# Mutating a minibinder against a PEBP-like protein

The target is a PEBP-like protein from Extremaceae.

Target sequence: MATVEAALAFVQTSSTPKLTVSFDGKVVGNGEHIPKAETHVAPTVSLTSPGSDTYLALCVDLDAPFISFPFLSPILHWLQPGLRAGATSSSESGATELTASDTPYVFDYRGAGPPPGAAPHRYVFLLYRQPEGFEGKVFGQPDEGQKVGLMKRVRYDFGGLVARAGLGEPVAGSWVVSN

Starting binder: QSLKELKRLVKKFYNIIIRFEETIMENRGEIDEKTEEEIEKEFAKELKKVMKELRKFAEKGKGEEIKKELEKLAKEQ

Predicted starting complex, target first:
């Protein structure tokens, strides 16, 4: 989809507002490599001056199963509405952590999983301002506690999500490579 | 005949993925590192063979049919 390709161009442009992505305290991004074993737990995400807005984060793998033949991509690894700065959150280094509190995921976070021997895959993280009236159930939110299976994530209609939800352009993003 | 071959390859691909998830994910931490690495190497070899054949179908515009077959197999669980 042209929207996925535009998202990649967005995160690779040097003037793009950066989404701070941290795995277990380690900040990564800007095309840096992170071993897949270090990505098994959902990252924390932070944004400079988030105000009182509500945000939606997502993550896609562009190179599954192999960069030379990415037939399964985009694979949706995460879709999390309800991200906000806390009422008493303080900024460190200019970025404020966003948390979903009690807002359930639409797609639970699934860590990087390139097949053994694969070249690193590109993982793109995007942050959108969440539209008023967003409803996770319309976009496949599972029953409480259920995880979303791999087959619902492969060849995900990212452009359709963006259009149907009215997400517009992302406000920030980042990318990493992992294997 | 061509559709039959596509379905066979998609089923083989699906079974490889499921077997890897069951073997590695359910036993991570209980298998020594050397054994786990050898299992991952064999999985990668099987996967590359099937993907080479599936690529031929995708290059002929059959990607939607591959996705439909994967979704069908996932529902049968």
């Amino acid at each position: 989809m042209a929207t996925v390709e535009a998202a990649l161009a967005f995160v690779q442009t040097s003037s793009t507002p950066k989404l701070t992505v941290s795995f277990d305290g380690k900040v990564v991004g800007n095309g840096e490599h992170i071993p897949k074993a270090e990505t098994h737990v959902a990252p924390t995400v932070s944004l400079t001056s988030p105000g009182s807005d509500t945000y939606l984060a997502l993550c896609v793998d562009l190179d599954a199963p192999f960069i030379s033949f990415p037939f399964l991509s985009p694979i949706l690894h995460w879709l999390q509405p309800g991200l906000r700065a806390g009422a008493t959150s303080s900024s460190e280094s200019g970025a404020t952590e966003l948390t979903a509190s009690d807002t359930p995921y639409v797609f639970d976070y699934r860590g990087a999983g390139p097949p053994p021997g694969a070249a690193p895959h590109r993982y793109v993280f995007l942050l959108y301002r969440q539209p008023e009236g967003f409803e996770g159930k319309v976009f496949g939110q599972p029953d409480e506690g259920q995880k979303v299976g791999l087959m619902k994530r492969v060849r995900y209609d990212f452009g359709g999500l963006v259009a149907r939800a009215g997400l517009g352009e992302p406000v920030a993003g980042s990318w990493v490579v992992s294997n | 005949q061509s559709l039959k071959e596509l379905k066979r390859l998609v089923k083989k691909f699906y079974n490889i993925i499921i077997r890897f998830e069951e073997t590695i994910m359910e036993n991570r931490g209980e298998i020594d590192e050397k054994t786990e690495e050898e299992i991952e190497k064999e999985f990668a070899k099987e996967l590359k063979k099937v993907m080479k054949e599936l690529r031929k179908f995708a290059e002929k515009g059959k990607g939607e049919e591959i996705k439909k077959e994967l979704e069908k197999l996932a529902k049968e669980q």

Every structure here is computed, and every verdict on binding is a prediction drawn from the modelled interface rather than a measurement.

## 1. A74L

The first variant puts A74L into the binder's third helix and is predicted to bind better. The starting design has no reliable placement on the target, whereas this one settles with Leu74 against the target's Val154 and Arg155. Leucine probably supplies nonpolar contact that alanine is too short to make. This variant becomes the template, the best design so far and the base for further mutations.

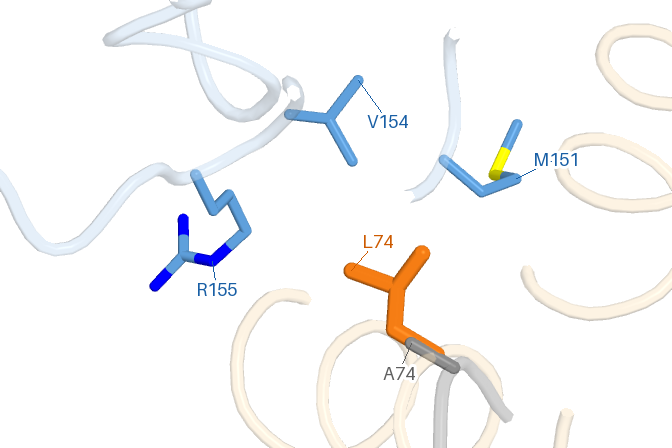
A74L near target Met151, Val154 and Arg155, with the old binder laid onto the new pose, the old side chain gray, the new one orange and target residues blue. In every panel, a dashed line is a polar contact in that particular model; the text goes by what most predictions agree on, which may be fewer bonds.

## 2. K67Y

K67Y, also in helix 3, leaves the ranking about where it was. Lys67 rests against the target's Phe71, and tyrosine keeps that contact while also reaching Arg155. The extra contact brings no evident benefit, so the template keeps lysine.

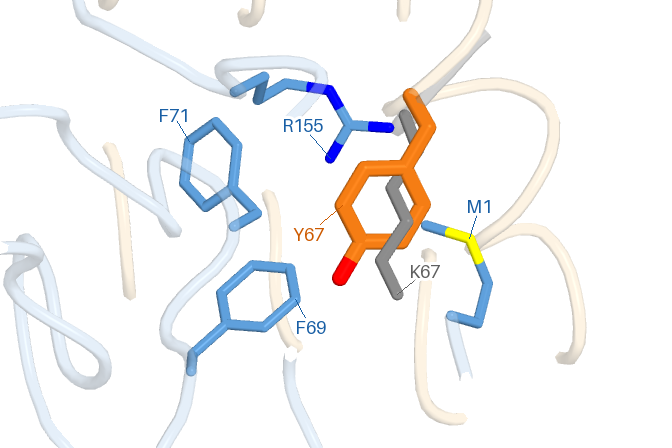
K67Y beside target Phe69, Phe71 and Arg155.

## 3. L70N

With L70N in helix 3, the modelled interface deteriorates. Leu70 lies against the target's Phe71, but the asparagine variant cannot be placed with confidence. A small polar amide is probably a poor substitute for leucine beside an aromatic ring. Leu70 stays.

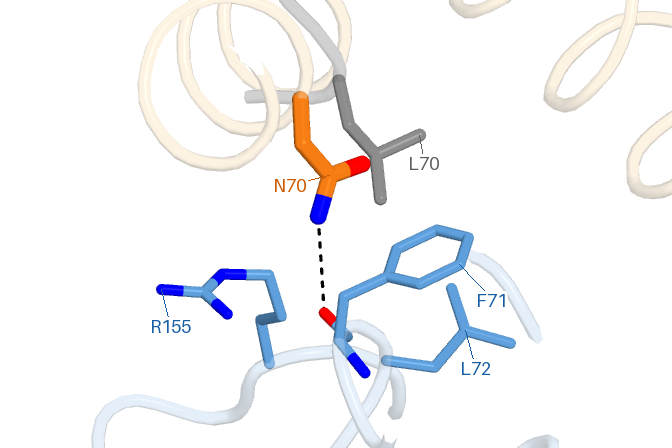
L70N with target Phe71, Leu72 and Arg155.

## 4. E40K and K67E

Two charge reversals, E40K in helix 2 and K67E in helix 3, together rank far lower. In the template, Glu40 touches the target's Pro116 and Lys67 touches its Phe71. The variant has no dependable pose and is dropped. Either reversal, or their combination, could be responsible.

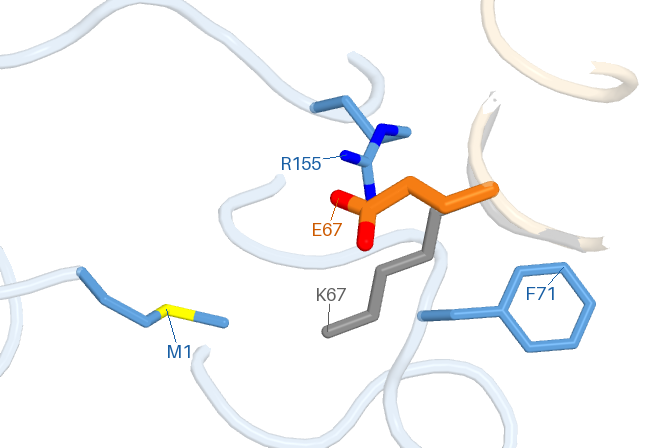
K67E near target Phe71 and Arg155, with the variant laid onto the earlier design's pose.

## 5. L70Y

L70Y is predicted to bind worse than the template. As with asparagine, leucine's contact with target Phe71 gives way to an uncertain placement of the whole binder. Tyrosine offers plenty of nonpolar surface, so its bulk, rigid shape or hydroxyl may be the difficulty. The mutation is discarded.

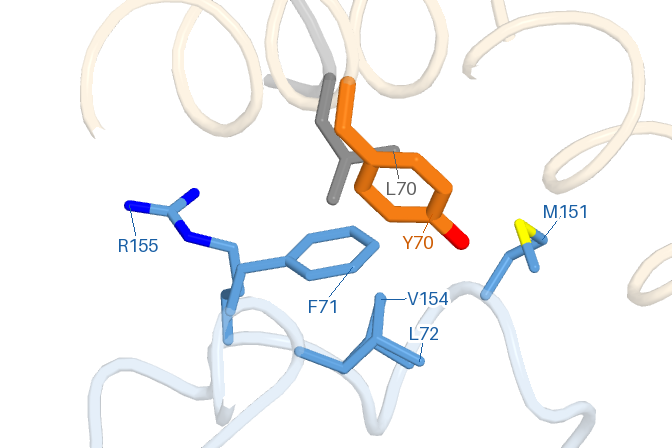
L70Y among target Phe71, Leu72, Met151, Val154 and Arg155.

## 6. L70M

Methionine at the same position, L70M, ranks about level with the template. Met70 preserves the contact with target Phe71 and extends to Leu72 and Arg155. Taken with asparagine and tyrosine, this suggests that the site suits a medium-sized hydrophobic side chain without a ring. Leucine remains in place.

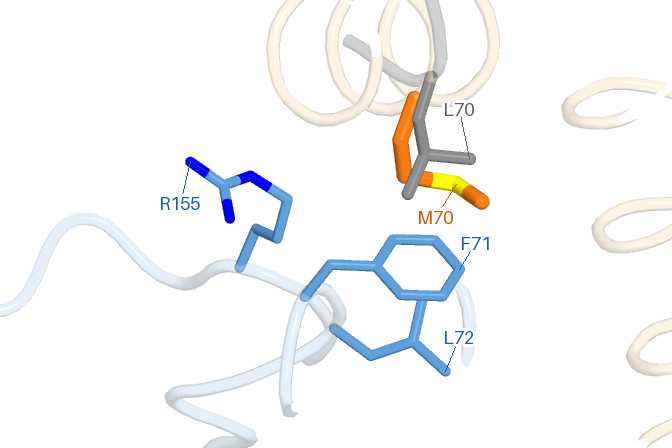
L70M next to target Phe71, Leu72 and Arg155.

## 7. F13G

F13G removes a side chain from helix 1, and predicted binding hardly changes. Phe13 sits against the target's Pro65, Phe71 and Leu72, while glycine makes no consistent contact. Elsewhere, binder Leu54 now meets target Phe69, which may offset the loss of the ring. The template retains Phe13.

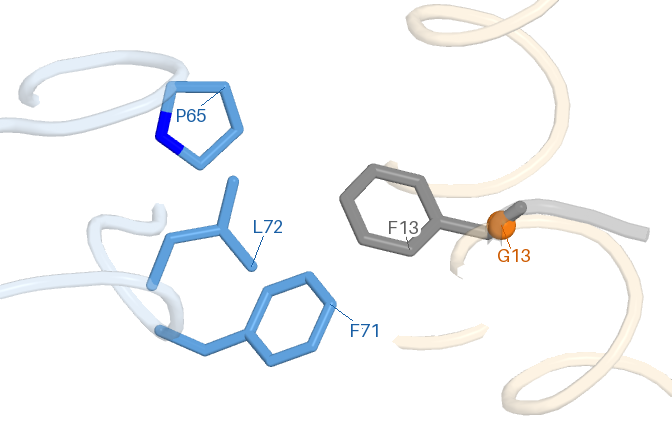
F13G with target Pro65, Phe71 and Leu72.

## 8. I17T

The modelled interface holds roughly steady with I17T in helix 1. Ile17 contacts the target's Met151, whereas the smaller, more polar threonine contacts Pro65 and Phe71. Binder Tyr14 and Ile18 pick up target Phe71 and Leu72, respectively, and binder Arg28 comes close to the similarly charged target Lys36. The binder appears to shift, perhaps trading new packing against some repulsion. The mutation is not kept.

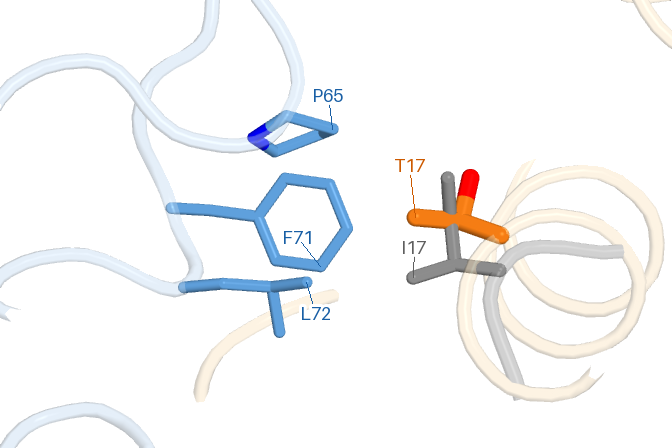
I17T near target Pro65, Phe71 and Leu72, with the old binder laid onto the new pose.

## 9. E71D

E71D shortens an acidic side chain in helix 3 by one carbon, and the variant is predicted to bind far better. Both glutamate and aspartate lie against the target's Arg155 and form a salt bridge with it, so the local contacts do not explain the gain.

The differences appear elsewhere: binder Phe13 and Leu54 gain contact with target Phe69, and binder Lys41 with target Pro116. One reading is that making the salt bridge with a shorter side chain lets the other helices sit more snugly. This variant, carrying A74L and E71D, is the new template.

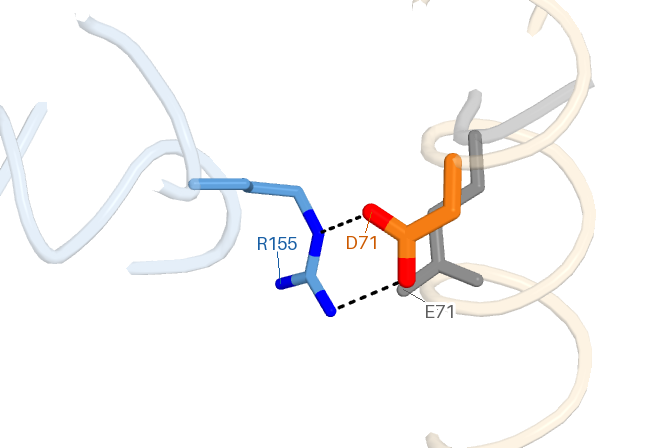
E71D beside target Arg155.

## 10. E40K and K41G

When E40K is paired with its helix 2 neighbour K41G, the modelled interface deteriorates sharply. Glu40 and Lys41 both lean on the target's Pro116, and their replacements only graze it. Binder Met25 also loses target Arg110, although binder Glu21 gains target Gly149.

A looser hold on the Pro116 loop may explain the drop. E40K has now appeared in two large setbacks, which makes it a suspect, but neither variant isolates it. The template is unchanged.

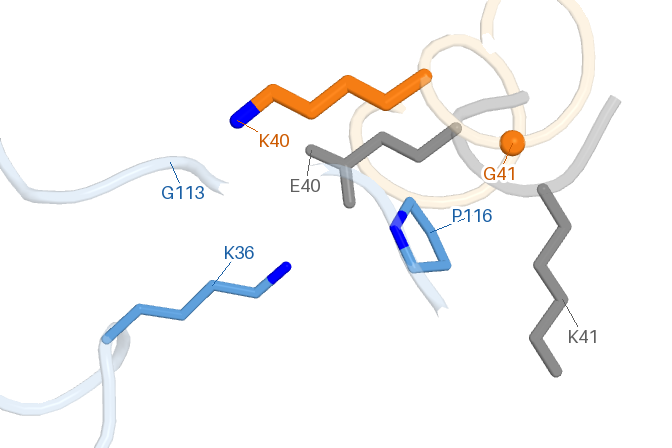
E40K and K41G with target Lys36, Gly113 and Pro116.

## 11. F20Y

Adding a hydroxyl in helix 1 through F20Y makes little difference to the ranking. Phe20 has no persistent contact with the target, and tyrosine merely brushes the target's Leu150. The position seems peripheral, and phenylalanine stays.

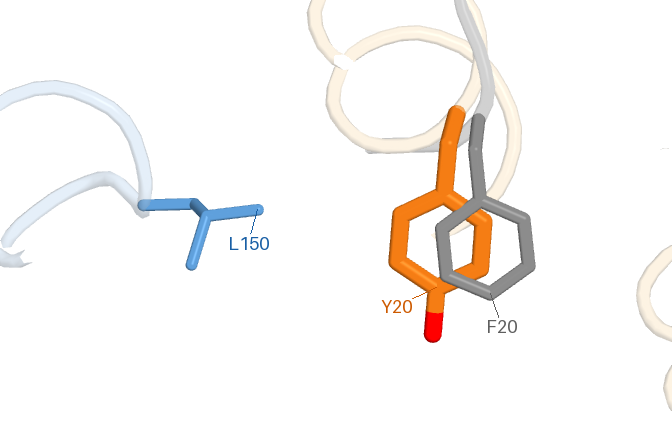
F20Y near target Leu150.

## 12. M25E and L74A

This variant combines M25E in helix 1 with the reversion L74A, and it ranks lower. Met25 lies along the target's Arg110, but glutamate finds no lasting partner despite its complementary charge. Ala74 gives up leucine's contacts with target Val154 and Arg155 and only skims Met151. The result fits the earlier benefit of A74L, though M25E may share the blame. Neither mutation is carried forward.

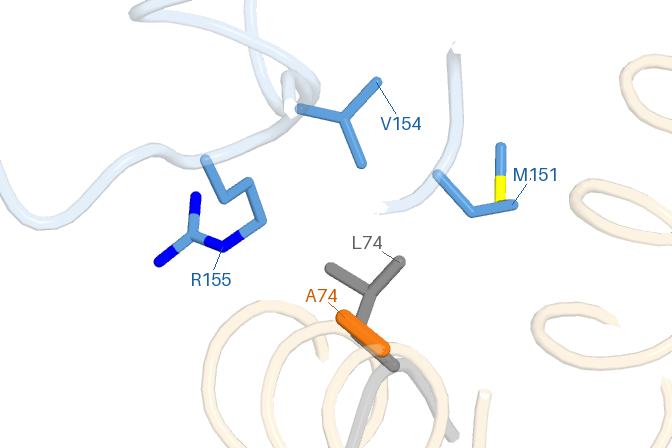
L74A with target Met151, Val154 and Arg155.

## 13. I18V and E40S

Predicted binding is about the same with I18V in helix 1 and E40S in helix 2. Both smaller side chains keep their predecessors' partners: target Met151 for Val18 and target Pro116 for Ser40. Unless the two effects cancel, position 40 does not need a negative charge. The template stays as it is.

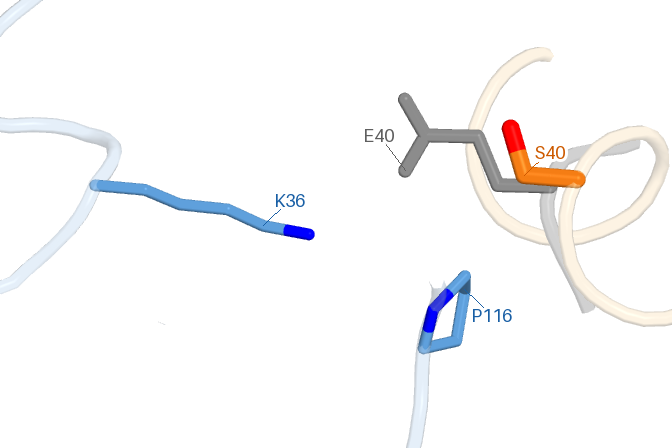
E40S beside target Lys36 and Pro116.

## 14. M51V and L70I

With M51V in helix 2 and L70I in helix 3, the modelled interface improves. Each position keeps its target partners, Phe66 and Phe69 for Val51, and Phe71 and Arg155 for Ile70. Meanwhile binder Arg55 gains contact with target Ser68, and binder Met25 loses target Arg110.

Valine and isoleucine branch close to the backbone and have few conformations, so they may offer the aromatic loop a firmer surface. Neither can be credited separately, and both enter the template.

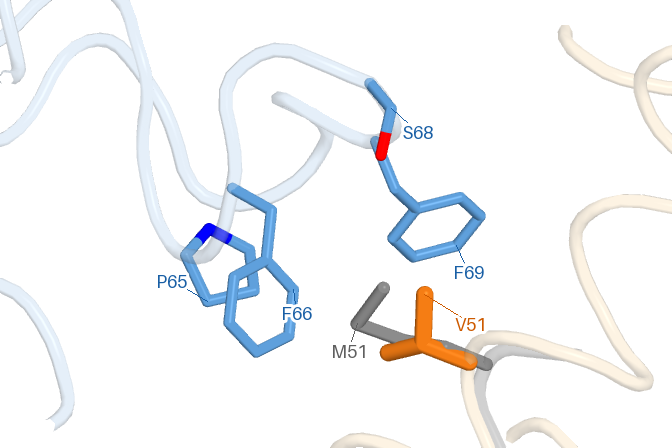
M51V among target Pro65, Phe66, Ser68 and Phe69.

## 15. I18K

I18K introduces a positive charge into helix 1 and ranks on a par with the template. Ile18 rests on the target's Met151, which lysine scarcely reaches. That contact apparently contributes little, in keeping with the earlier tolerance of valine. Isoleucine is retained.

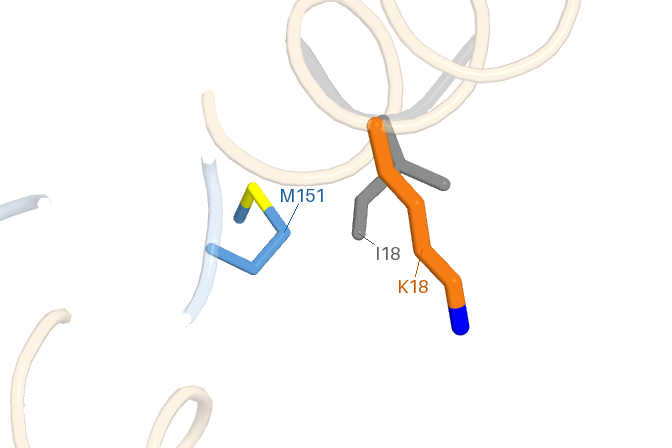
I18K next to target Met151.

## 16. K67E

On its own, K67E leaves predicted binding essentially unchanged. Like lysine, glutamate contacts the target's Phe71 and Arg155, and it adds a salt bridge to Arg155. Binder Arg55 loses its packing against target Ser68, possibly cancelling the benefit. This tolerance points further toward E40K as the problem in variant 4, although the template has changed since then. Lys67 stays.

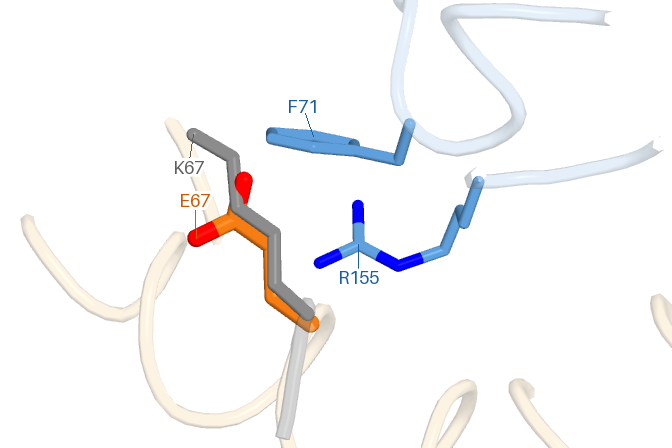
K67E with target Phe71 and Arg155.

## What this target wants from a binder

The best design is variant 14, which carries M51V, L70I, E71D and A74L and ranks far higher than the start.

Final binder: QSLKELKRLVKKFYNIIIRFEETIMENRGEIDEKTEEEIEKEFAKELKKVVKELRKFAEKGKGEEIKKEIDKLLKEQ

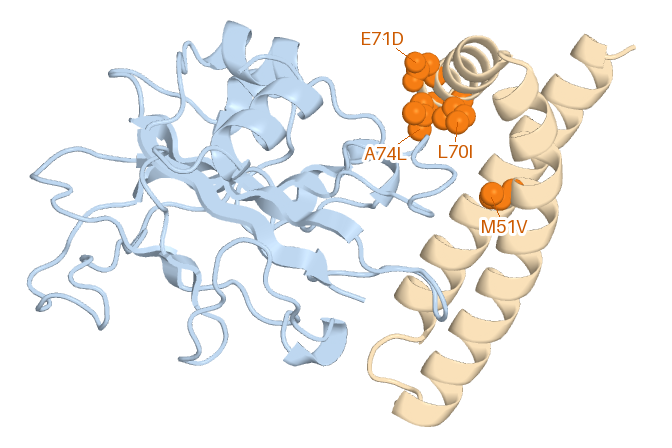
The final complex, with the target pale blue, the binder pale orange and side chains that differ from the start as orange spheres.

The predictions favor hydrophobic cover for the target loop containing Pro65, Phe66, Phe69, Phe71 and Leu72. In the confidently modelled final interface, the binder supplies it from all three helices: Phe13 and Ile17; Leu47, Val51, Leu54 and Ala58; and Ile66 and Ile70. Position 70 does best with a medium-sized nonpolar side chain, such as isoleucine, leucine or methionine. Binder Arg55 adds a hydrogen bond to the backbone of target Ser68.

The clearest single-mutation gains lie around the target's Val154 and Arg155. Here the predictions favor leucine over alanine at binder position 74, and aspartate over glutamate for the salt bridge from position 71.

Elsewhere, binder Glu40 and Lys41 meet target Pro116, while binder Tyr14, Ile17 and Ile18 gather around target Met151. Binder Glu21, never mutated, forms a salt bridge with target Arg110 and a hydrogen bond to the backbone of target Leu150. Contact alone does not make a residue essential, since binder positions 13, 17, 18 and 67 each accept a quite different side chain with little predicted effect.

The predictions argue against asparagine or tyrosine at binder position 70 and against a return to alanine at 74. They also disfavor lysine at position 40, although that evidence comes only from paired mutations.